Designing a nanobody against glutathione synthetase

The target is glutathione synthetase from Gammaproteobacteria: MIKLGIVMDPISSINIKKDTSFAMLQEAQKRGYELHYMEMNDLYLHTGEARARTQTLSVQADKEHWYDFHGEQDIALHDLDVILMRKDPPFDTEYIYATYILERAEVKGTLIVNKPQSLRDCNEKLFTAWFPDLTPSTLVSRQC

The starting nanobody, numbered sequentially along its chain: EVQLVESGGGLVQAGGSLRLSCVASGITISRNLMAWYRQPPGNERDWVATILKSKTEYADSVKGRFTVSRDNAKNTLYLQMNSLEPEDTATYYCWDLQNSIWGQGTLVTVSS

Co-folded model of the target and the binder:
Amino acid sequence: MIKLGIVMDPISSINIKKDTSFAMLQEAQKRGYELHYMEMNDLYLHTGEARARTQTLSVQADKEHWYDFHGEQDIALHDLDVILMRKDPPFDTEYIYATYILERAEVKGTLIVNKPQSLRDCNEKLFTAWFPDLTPSTLVSRQC
Amino acid sequence: EVQLVESGGGLVQAGGSLRLSCVASGITISRNLMAWYRQPPGNERDWVATILKSKTEYADSVKGRFTVSRDNAKNTLYLQMNSLEPEDTATYYCWDLQNSIWGQGTLVTVSS
């Protein structure tokens, strides 16, 4: 089973009709991936190891109840197969540190979408490649 | 030049088997998330199978009949398709997540 992490803004405050990250979570769940939810402040380094407190997640297309958490765990990020970095700009110092934390997991084999250096360069074209059948209708301009 | 080239498609009777190949050049796919998609005539492209390292996932419609695999020495992705049905008729594409590229596709036609 593929273990997919997502780093995003609070899922409690999204508009599920317009949110591309929600569409990605729905498709990943349909494909049988185990979903691990985390926010920026859940990422940390411990003794040089990239770690996070994650919530196991399920989602549904219900505007009154679109997600459920099924357990909290503290894991090494390299135990996840894929991590989607979906935190919206601005690209402040906290965001940049998060990309370096994710890079520690990437060197141990975790696939980061997008690559940490591409995130730092504000290249958003690569976000549309994860599920090519969910291509967004609008390209995001680079803002750094 | 970075390229994915599918082959092994053709005409097969229902109940038959085919093995599709996807040869990568200009990139190494051994650590990449690779997938097979298919596009039935007149329809949208549907996900078939995913492979990442030793982990595989399959669409419900193909579980138990199709097997995705990879030969790292040949830089080649495979799709073994068994117990083929007319509904499996489609153009089959391989896809590489890291490079966001498709192959040109190989046509599979399953006759009843």

All structures and binding effects here are computed, and none has been tested experimentally.

1. What do L33F and K53R do together? The binder's Leu33, in CDR1, rests against target Trp130, while Lys53, in CDR2, hydrogen-bonds to the backbone of target Gly109. Prediction: The pair stabilizes the complex and becomes the reference. Phe33 reaches target Leu111 as well as Trp130, and Arg53 adds a salt bridge to target Asp81, although binder Trp95 leaves Trp130. Either the broader ring or the new charge pair could account for the gain.

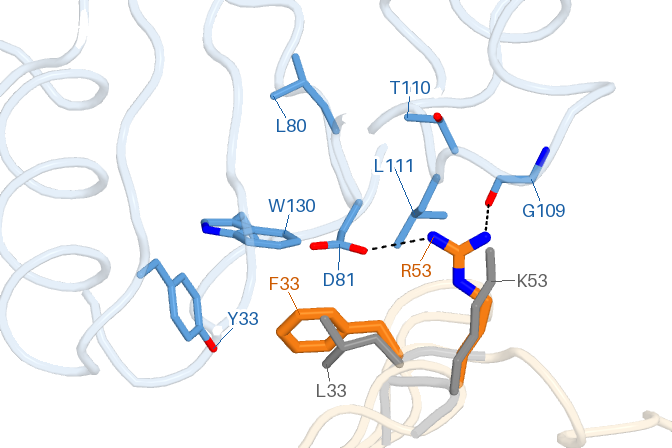
L33F and K53R near target Asp81, Gly109, Leu111 and Trp130, with old side chains in gray, new ones in orange and target residues in blue. In every panel, a dashed line is a polar contact in that particular model; some don't hold up in repeat predictions, and the text doesn't count them.

2. How does L97G affect the complex? It removes a CDR3 side chain that lies against target Trp130. Prediction: Affinity increases, and this mutant takes over as the reference. Gly97 only grazes target Leu111, while binder Thr50 picks up target Ile2. Glycine may let the loop adopt a shape that seats the nanobody better.

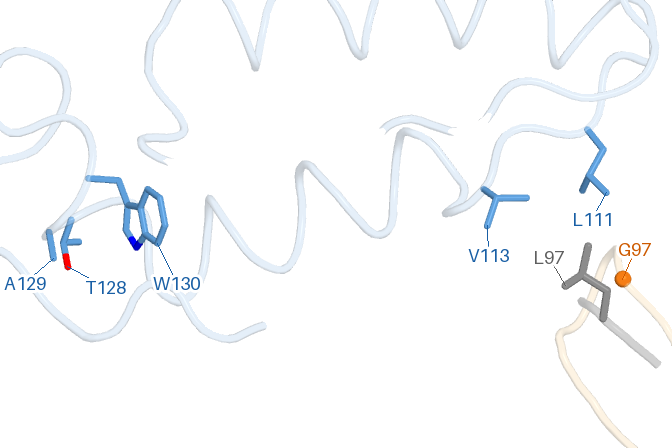
L97G with target Leu111, Val113 and Trp130.

3. What about G97A, which adds a methyl group where the binder's Gly97 brushes target Leu111? Prediction: Binding weakens, so glycine stays. Ala97 makes only a glancing contact with target Ala129. Binder Arg53 and Trp95 gain packing on target Gly109 and Pro132, respectively, so the contacts do not explain the loss.

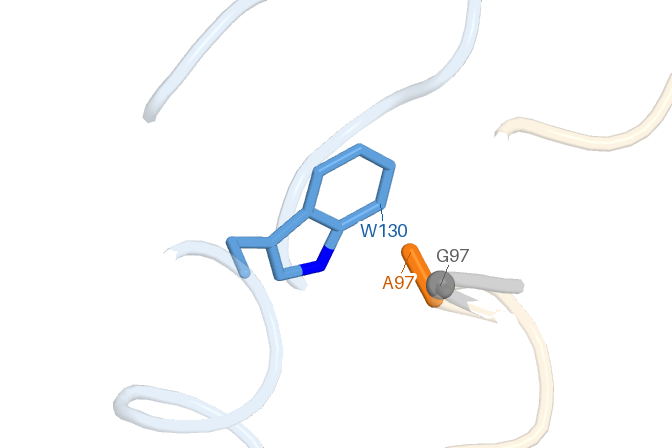
G97A beside target Trp130, with the old binder overlaid on the new pose.

4. What follows from K55S in CDR2? The binder's Lys55 lies along target Ile2 and Asp81 and forms a salt bridge with the latter. Prediction: The mutation destabilizes the complex and is dropped. Ser55 still touches Ile2 and hydrogen-bonds to Asp81, and nearby contacts rearrange. A neutral hydroxyl is probably an incomplete substitute for a positive charge beside this carboxylate.

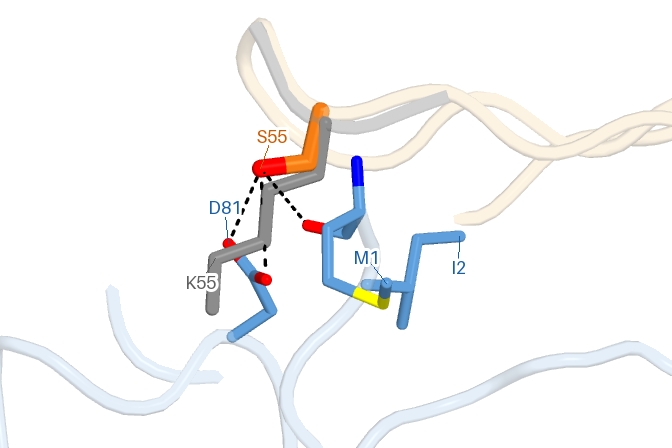
K55S near target Met1, Ile2 and Asp81, with the old binder overlaid on the new pose.

5. How does G97Q fare, placing a long polar side chain where the binder's glycine skims target Leu111? Prediction: Affinity is essentially unchanged, and the reference keeps Gly97. Gln97 leans on target Trp130 and hydrogen-bonds to its backbone, while binder Thr50 loses target Ile2. The new bond may offset a cost of giving up glycine; size alone cannot explain this position.

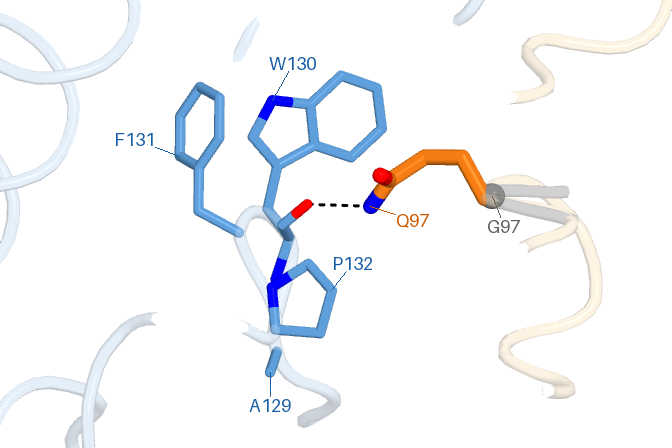
G97Q near target Ala129, Trp130 and Pro132, with the old binder overlaid on the new pose.

6. What does K55V do? It puts a branched hydrocarbon in place of the binder lysine that touches target Ile2 and pairs with Asp81. Prediction: Affinity falls sharply, and Lys55 is retained. No reliable bound structure emerges. Valine offers Asp81 neither a charge nor a hydrogen bond, which may be why it fares worse than serine.

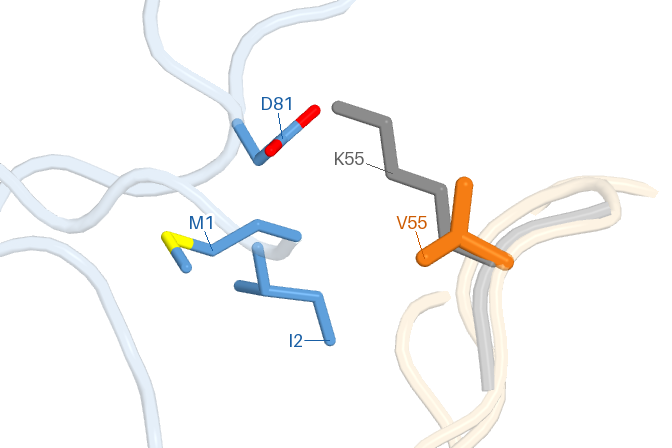
K55V near target Ile2 and Asp81, with the mutant placed on the earlier design's pose.

7. What happens when E57K reverses a charge in CDR2? The binder's Glu57 sits against target Ile2 and Tyr33. Prediction: This change weakens binding and is set aside. Lys57 keeps both neighbors and adds target Gly32, but finds no salt bridge. Its positive charge may be unwelcome so near target Arg31.

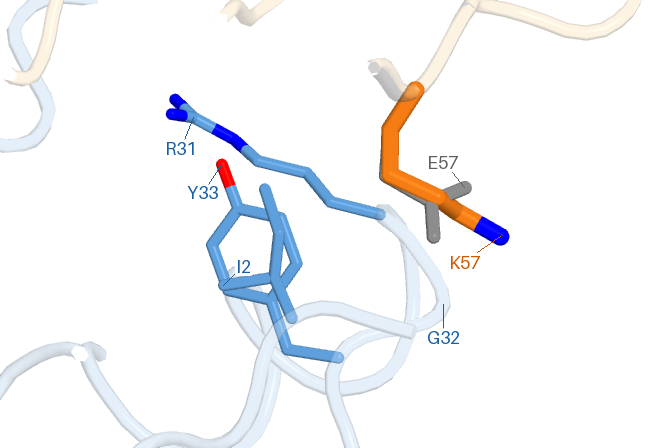
E57K among target Ile2, Arg31, Gly32 and Tyr33, with the old binder overlaid on the new pose.

8. And E57A, which shortens the same binder glutamate beside target Ile2 and Tyr33 to a methyl group? Prediction: Affinity rises, making this the new reference. Ala57 only lightly touches target Arg31 and Tyr33. Since alanine outperforms both glutamate and lysine, a long, charged side chain here probably costs more in crowding or lost hydration than its contacts repay.

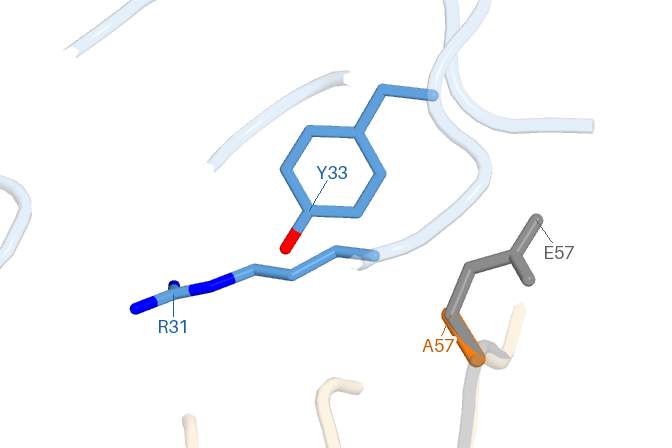
E57A beside target Arg31 and Tyr33, with the old binder overlaid on the new pose.

9. How do the CDR2 mutations T50N and L52S combine? The binder's Thr50 touches target Ile2 and hydrogen-bonds to target Tyr33, while Leu52 presses against target Asp81. Prediction: Together they strengthen binding, and both enter the reference. Asn50 keeps the bond to Tyr33, and Ser52 forms one with Asp81. Binder Arg53 and Gln98 gain hydrogen bonds to target His78 and Lys115, respectively, while Lys55 loses one to target Met1. A hydroxyl plausibly suits Asp81 better than leucine does, but this mutant cannot separate the two changes.

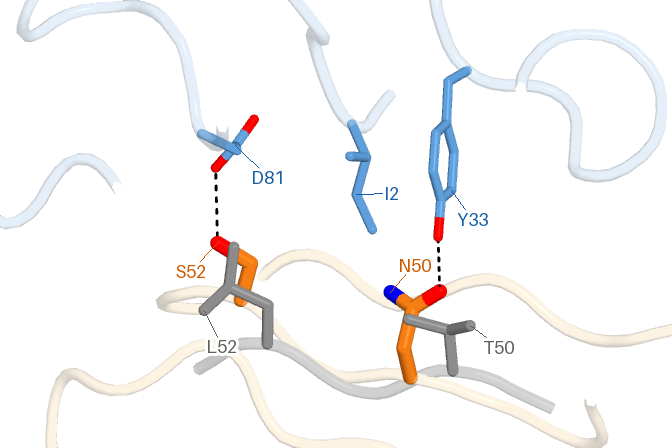
T50N and L52S with target Ile2, Tyr33 and Asp81.

10. What is the effect of F33W with K55V? The binder's Phe33 rests on target Leu111, and Lys55 contacts target Ile2 and forms its salt bridge with Asp81. Prediction: The pair greatly destabilizes the complex and is discarded. The model yields no dependable binding arrangement. K55V did the same alone, so this says little about tryptophan.

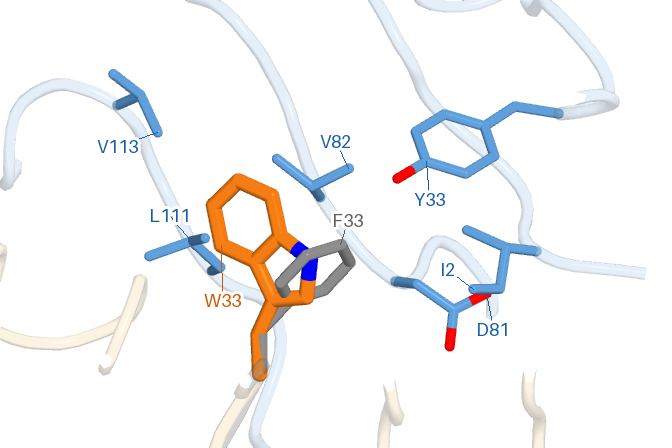
F33W near target Tyr33, Val82 and Leu111, with the mutant placed on the earlier design's pose.

11. What do N50D and T56H bring to CDR2? The binder's Asn50 packs and hydrogen-bonds with target Tyr33, whereas Thr56 hardly reaches target Ile2. Prediction: Binding holds about steady, and the reference stands. Asp50 keeps the hydrogen bond and adds a salt bridge to target Arg31, while His56 remains peripheral. The cost of pulling a carboxylate out of water may cancel the benefit, though histidine's part is unknown.

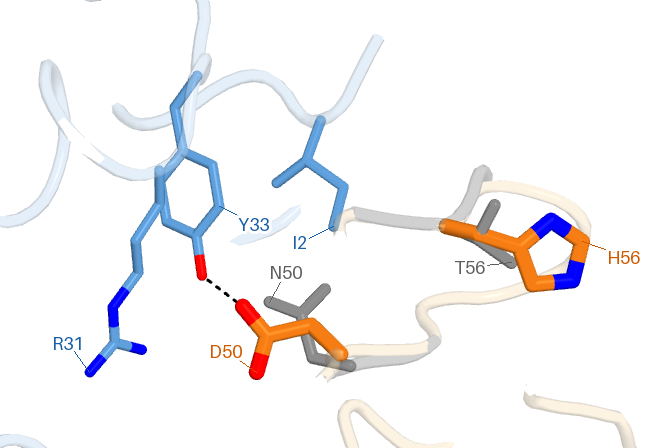
N50D and T56H near target Ile2, Arg31 and Tyr33, with the old binder overlaid on the new pose.

12. How does the complex respond to N50L and R53N? The binder's Asn50 hydrogen-bonds to target Tyr33, and Arg53 to the backbone of target His78. Prediction: Affinity decreases steeply, and neither mutation is kept. Leu50 nestles against target Ile2 and Tyr33 but cannot hydrogen-bond through its side chain, and the shorter Asn53 finds no lasting partner. Either loss could be responsible.

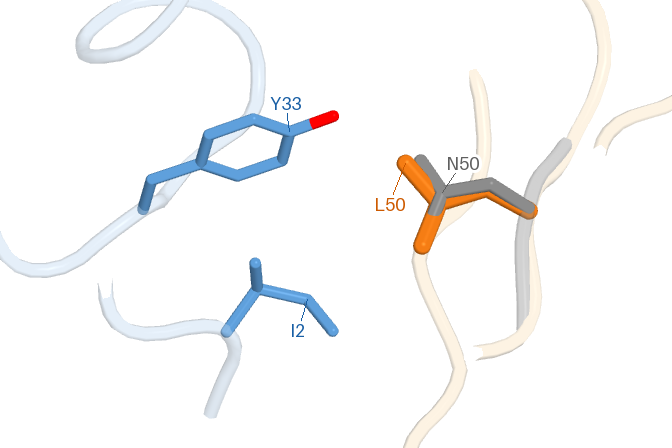
N50L beside target Ile2 and Tyr33, with the old binder overlaid on the new pose.

13. What does N50H do alone, exchanging the binder amide that packs and bonds with target Tyr33 for a ring? Prediction: Binding weakens markedly, so Asn50 remains. His50 preserves the hydrogen bond but loses the packing. That bond alone seems insufficient, perhaps because the bulkier, rigid imidazole fits poorly.

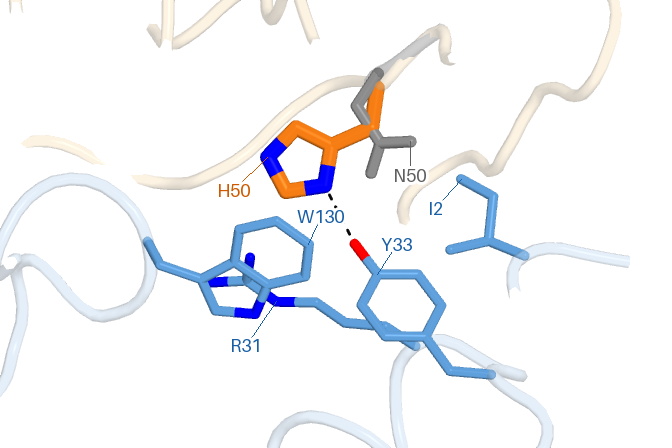
N50H near target Ile2, Arg31 and Tyr33, with the old binder overlaid on the new pose.

14. What if R53K and G97L restore two starting residues? The binder's Arg53 bonds to the backbone of target His78, and Gly97 just grazes target Leu111. Prediction: The complex is strongly destabilized, and the reference is unchanged. No convincing bound structure results. Leucine has already fared worse than glycine at 97, and lysine lacks arginine's broad array of hydrogen-bond donors, so both may contribute.

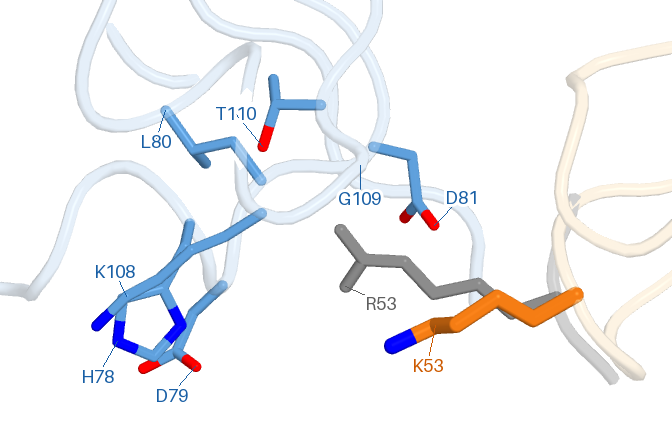
R53K near target His78, Asp81 and Gly109, with the mutant placed on the earlier design's pose.

15. How about F33L, which returns the binder residue lying on target Leu111 to leucine? Prediction: Affinity drops substantially, so Phe33 stays. Leu33 contacts target Trp130 instead of Leu111. This single change isolates the value of phenylalanine, whose flat ring probably covers the nonpolar surface around Leu111 better.

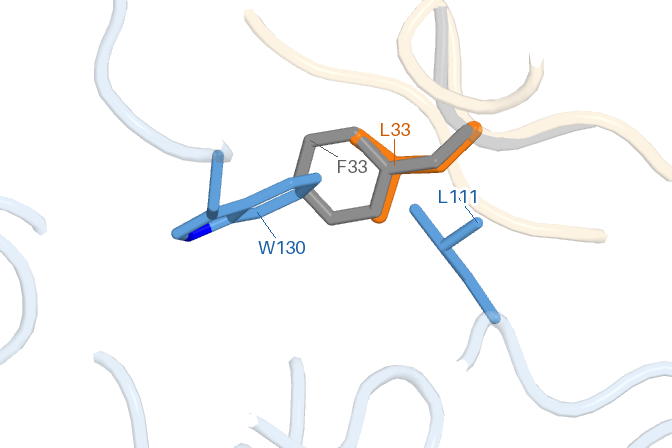
F33L with target Leu111 and Trp130, with the old binder overlaid on the new pose.

16. What comes of N50T, restoring threonine where the binder's Asn50 packs and hydrogen-bonds with target Tyr33? Prediction: The change stabilizes the complex and sets a new reference. Thr50 keeps both interactions and adds target Ile2, while binder Phe33 gains target Tyr33, Asp81 and Val82. Threonine's hydroxyl and methyl seem well matched to this partly polar, partly oily spot. The result also points to L52S as the source of the gain in mutant 9.

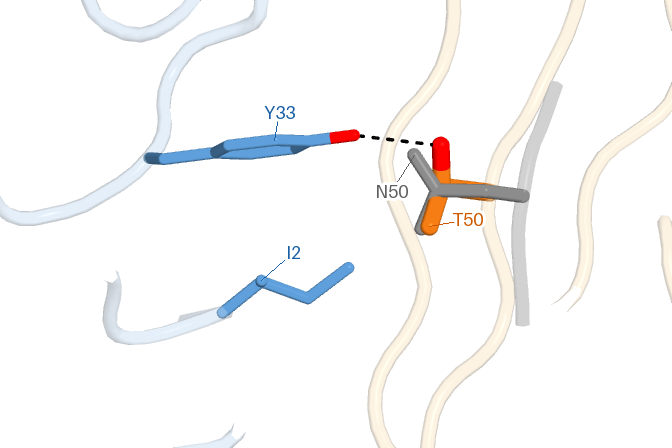
N50T beside target Ile2 and Tyr33.

17. What do F33N and T50I do together? The binder's Phe33 lies against target Tyr33, Asp81, Val82 and Leu111, while Thr50 touches target Ile2 and bonds to Tyr33. Prediction: Affinity falls a long way, and both mutations are dropped. No trustworthy complex emerges. Losing the aromatic ring, the hydroxyl or both could explain it.

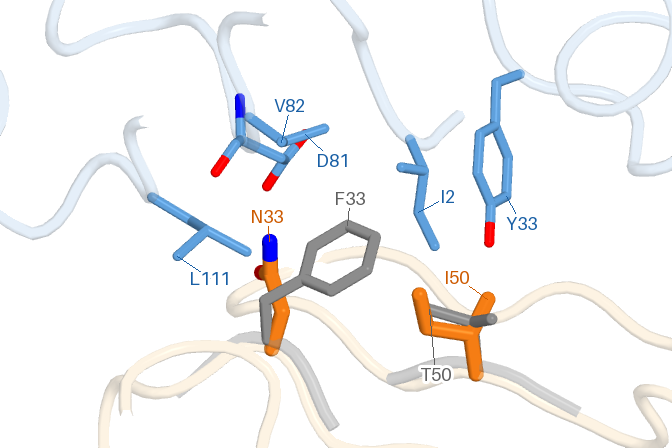
F33N and T50I near target Ile2, Tyr33, Val82 and Leu111, with the mutant placed on the earlier design's pose.

The best design overall is mutant 16, carrying L33F, L52S, K53R, E57A and L97G. Its interface is modeled with confidence, and its predicted affinity is far above that of the starting nanobody.

Its sequence is: EVQLVESGGGLVQAGGSLRLSCVASGITISRNFMAWYRQPPGNERDWVATISRSKTAYADSVKGRFTVSRDNAKNTLYLQMNSLEPEDTATYYCWDGQNSIWGQGTLVTVSS

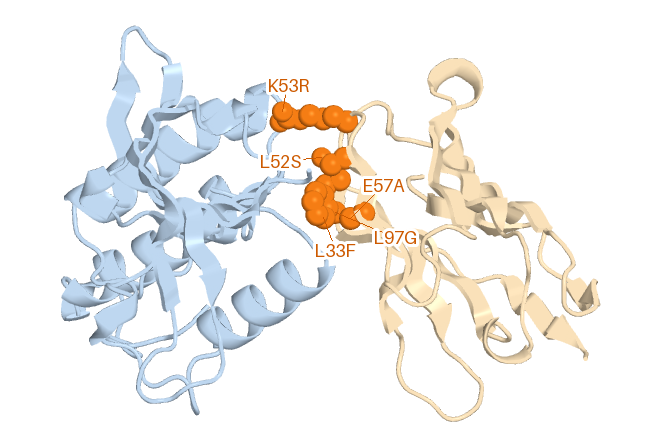
The final complex, with the target in pale blue, the binder in pale orange and side chains that differ from the start as orange spheres.

For this target, the predictions favor positive charges and hydrogen-bond donors around its Asp81 loop. The binder's Lys55 and Arg53 form salt bridges with Asp81, and Ser52 hydrogen-bonds to it. Arg53 also bonds to target Thr110 and the backbones of His78 and Leu80, although it is never changed alone.

Next to this polar cluster, the models prefer phenylalanine at binder position 33, spanning target Tyr33, Val82 and Leu111, and a compact threonine at 50 that both packs and hydrogen-bonds. Alanine suits binder position 57, and glycine suits 97, with glutamine about equal. Framework Tyr37 and Trp47 meet target Arg31, and CDR3 Gln98 meets target Gly109, Leu111 and Lys115, but alternatives to these remain unexplored.

The predictions argue against binder residues that remove the charge at 55, long charged side chains at 57, histidine at 50, leucine at 33 or 52, and alanine or leucine at 97. Extra contacts alone do not reliably raise predicted affinity; the favored side chains are those whose size and polarity match the surface they face.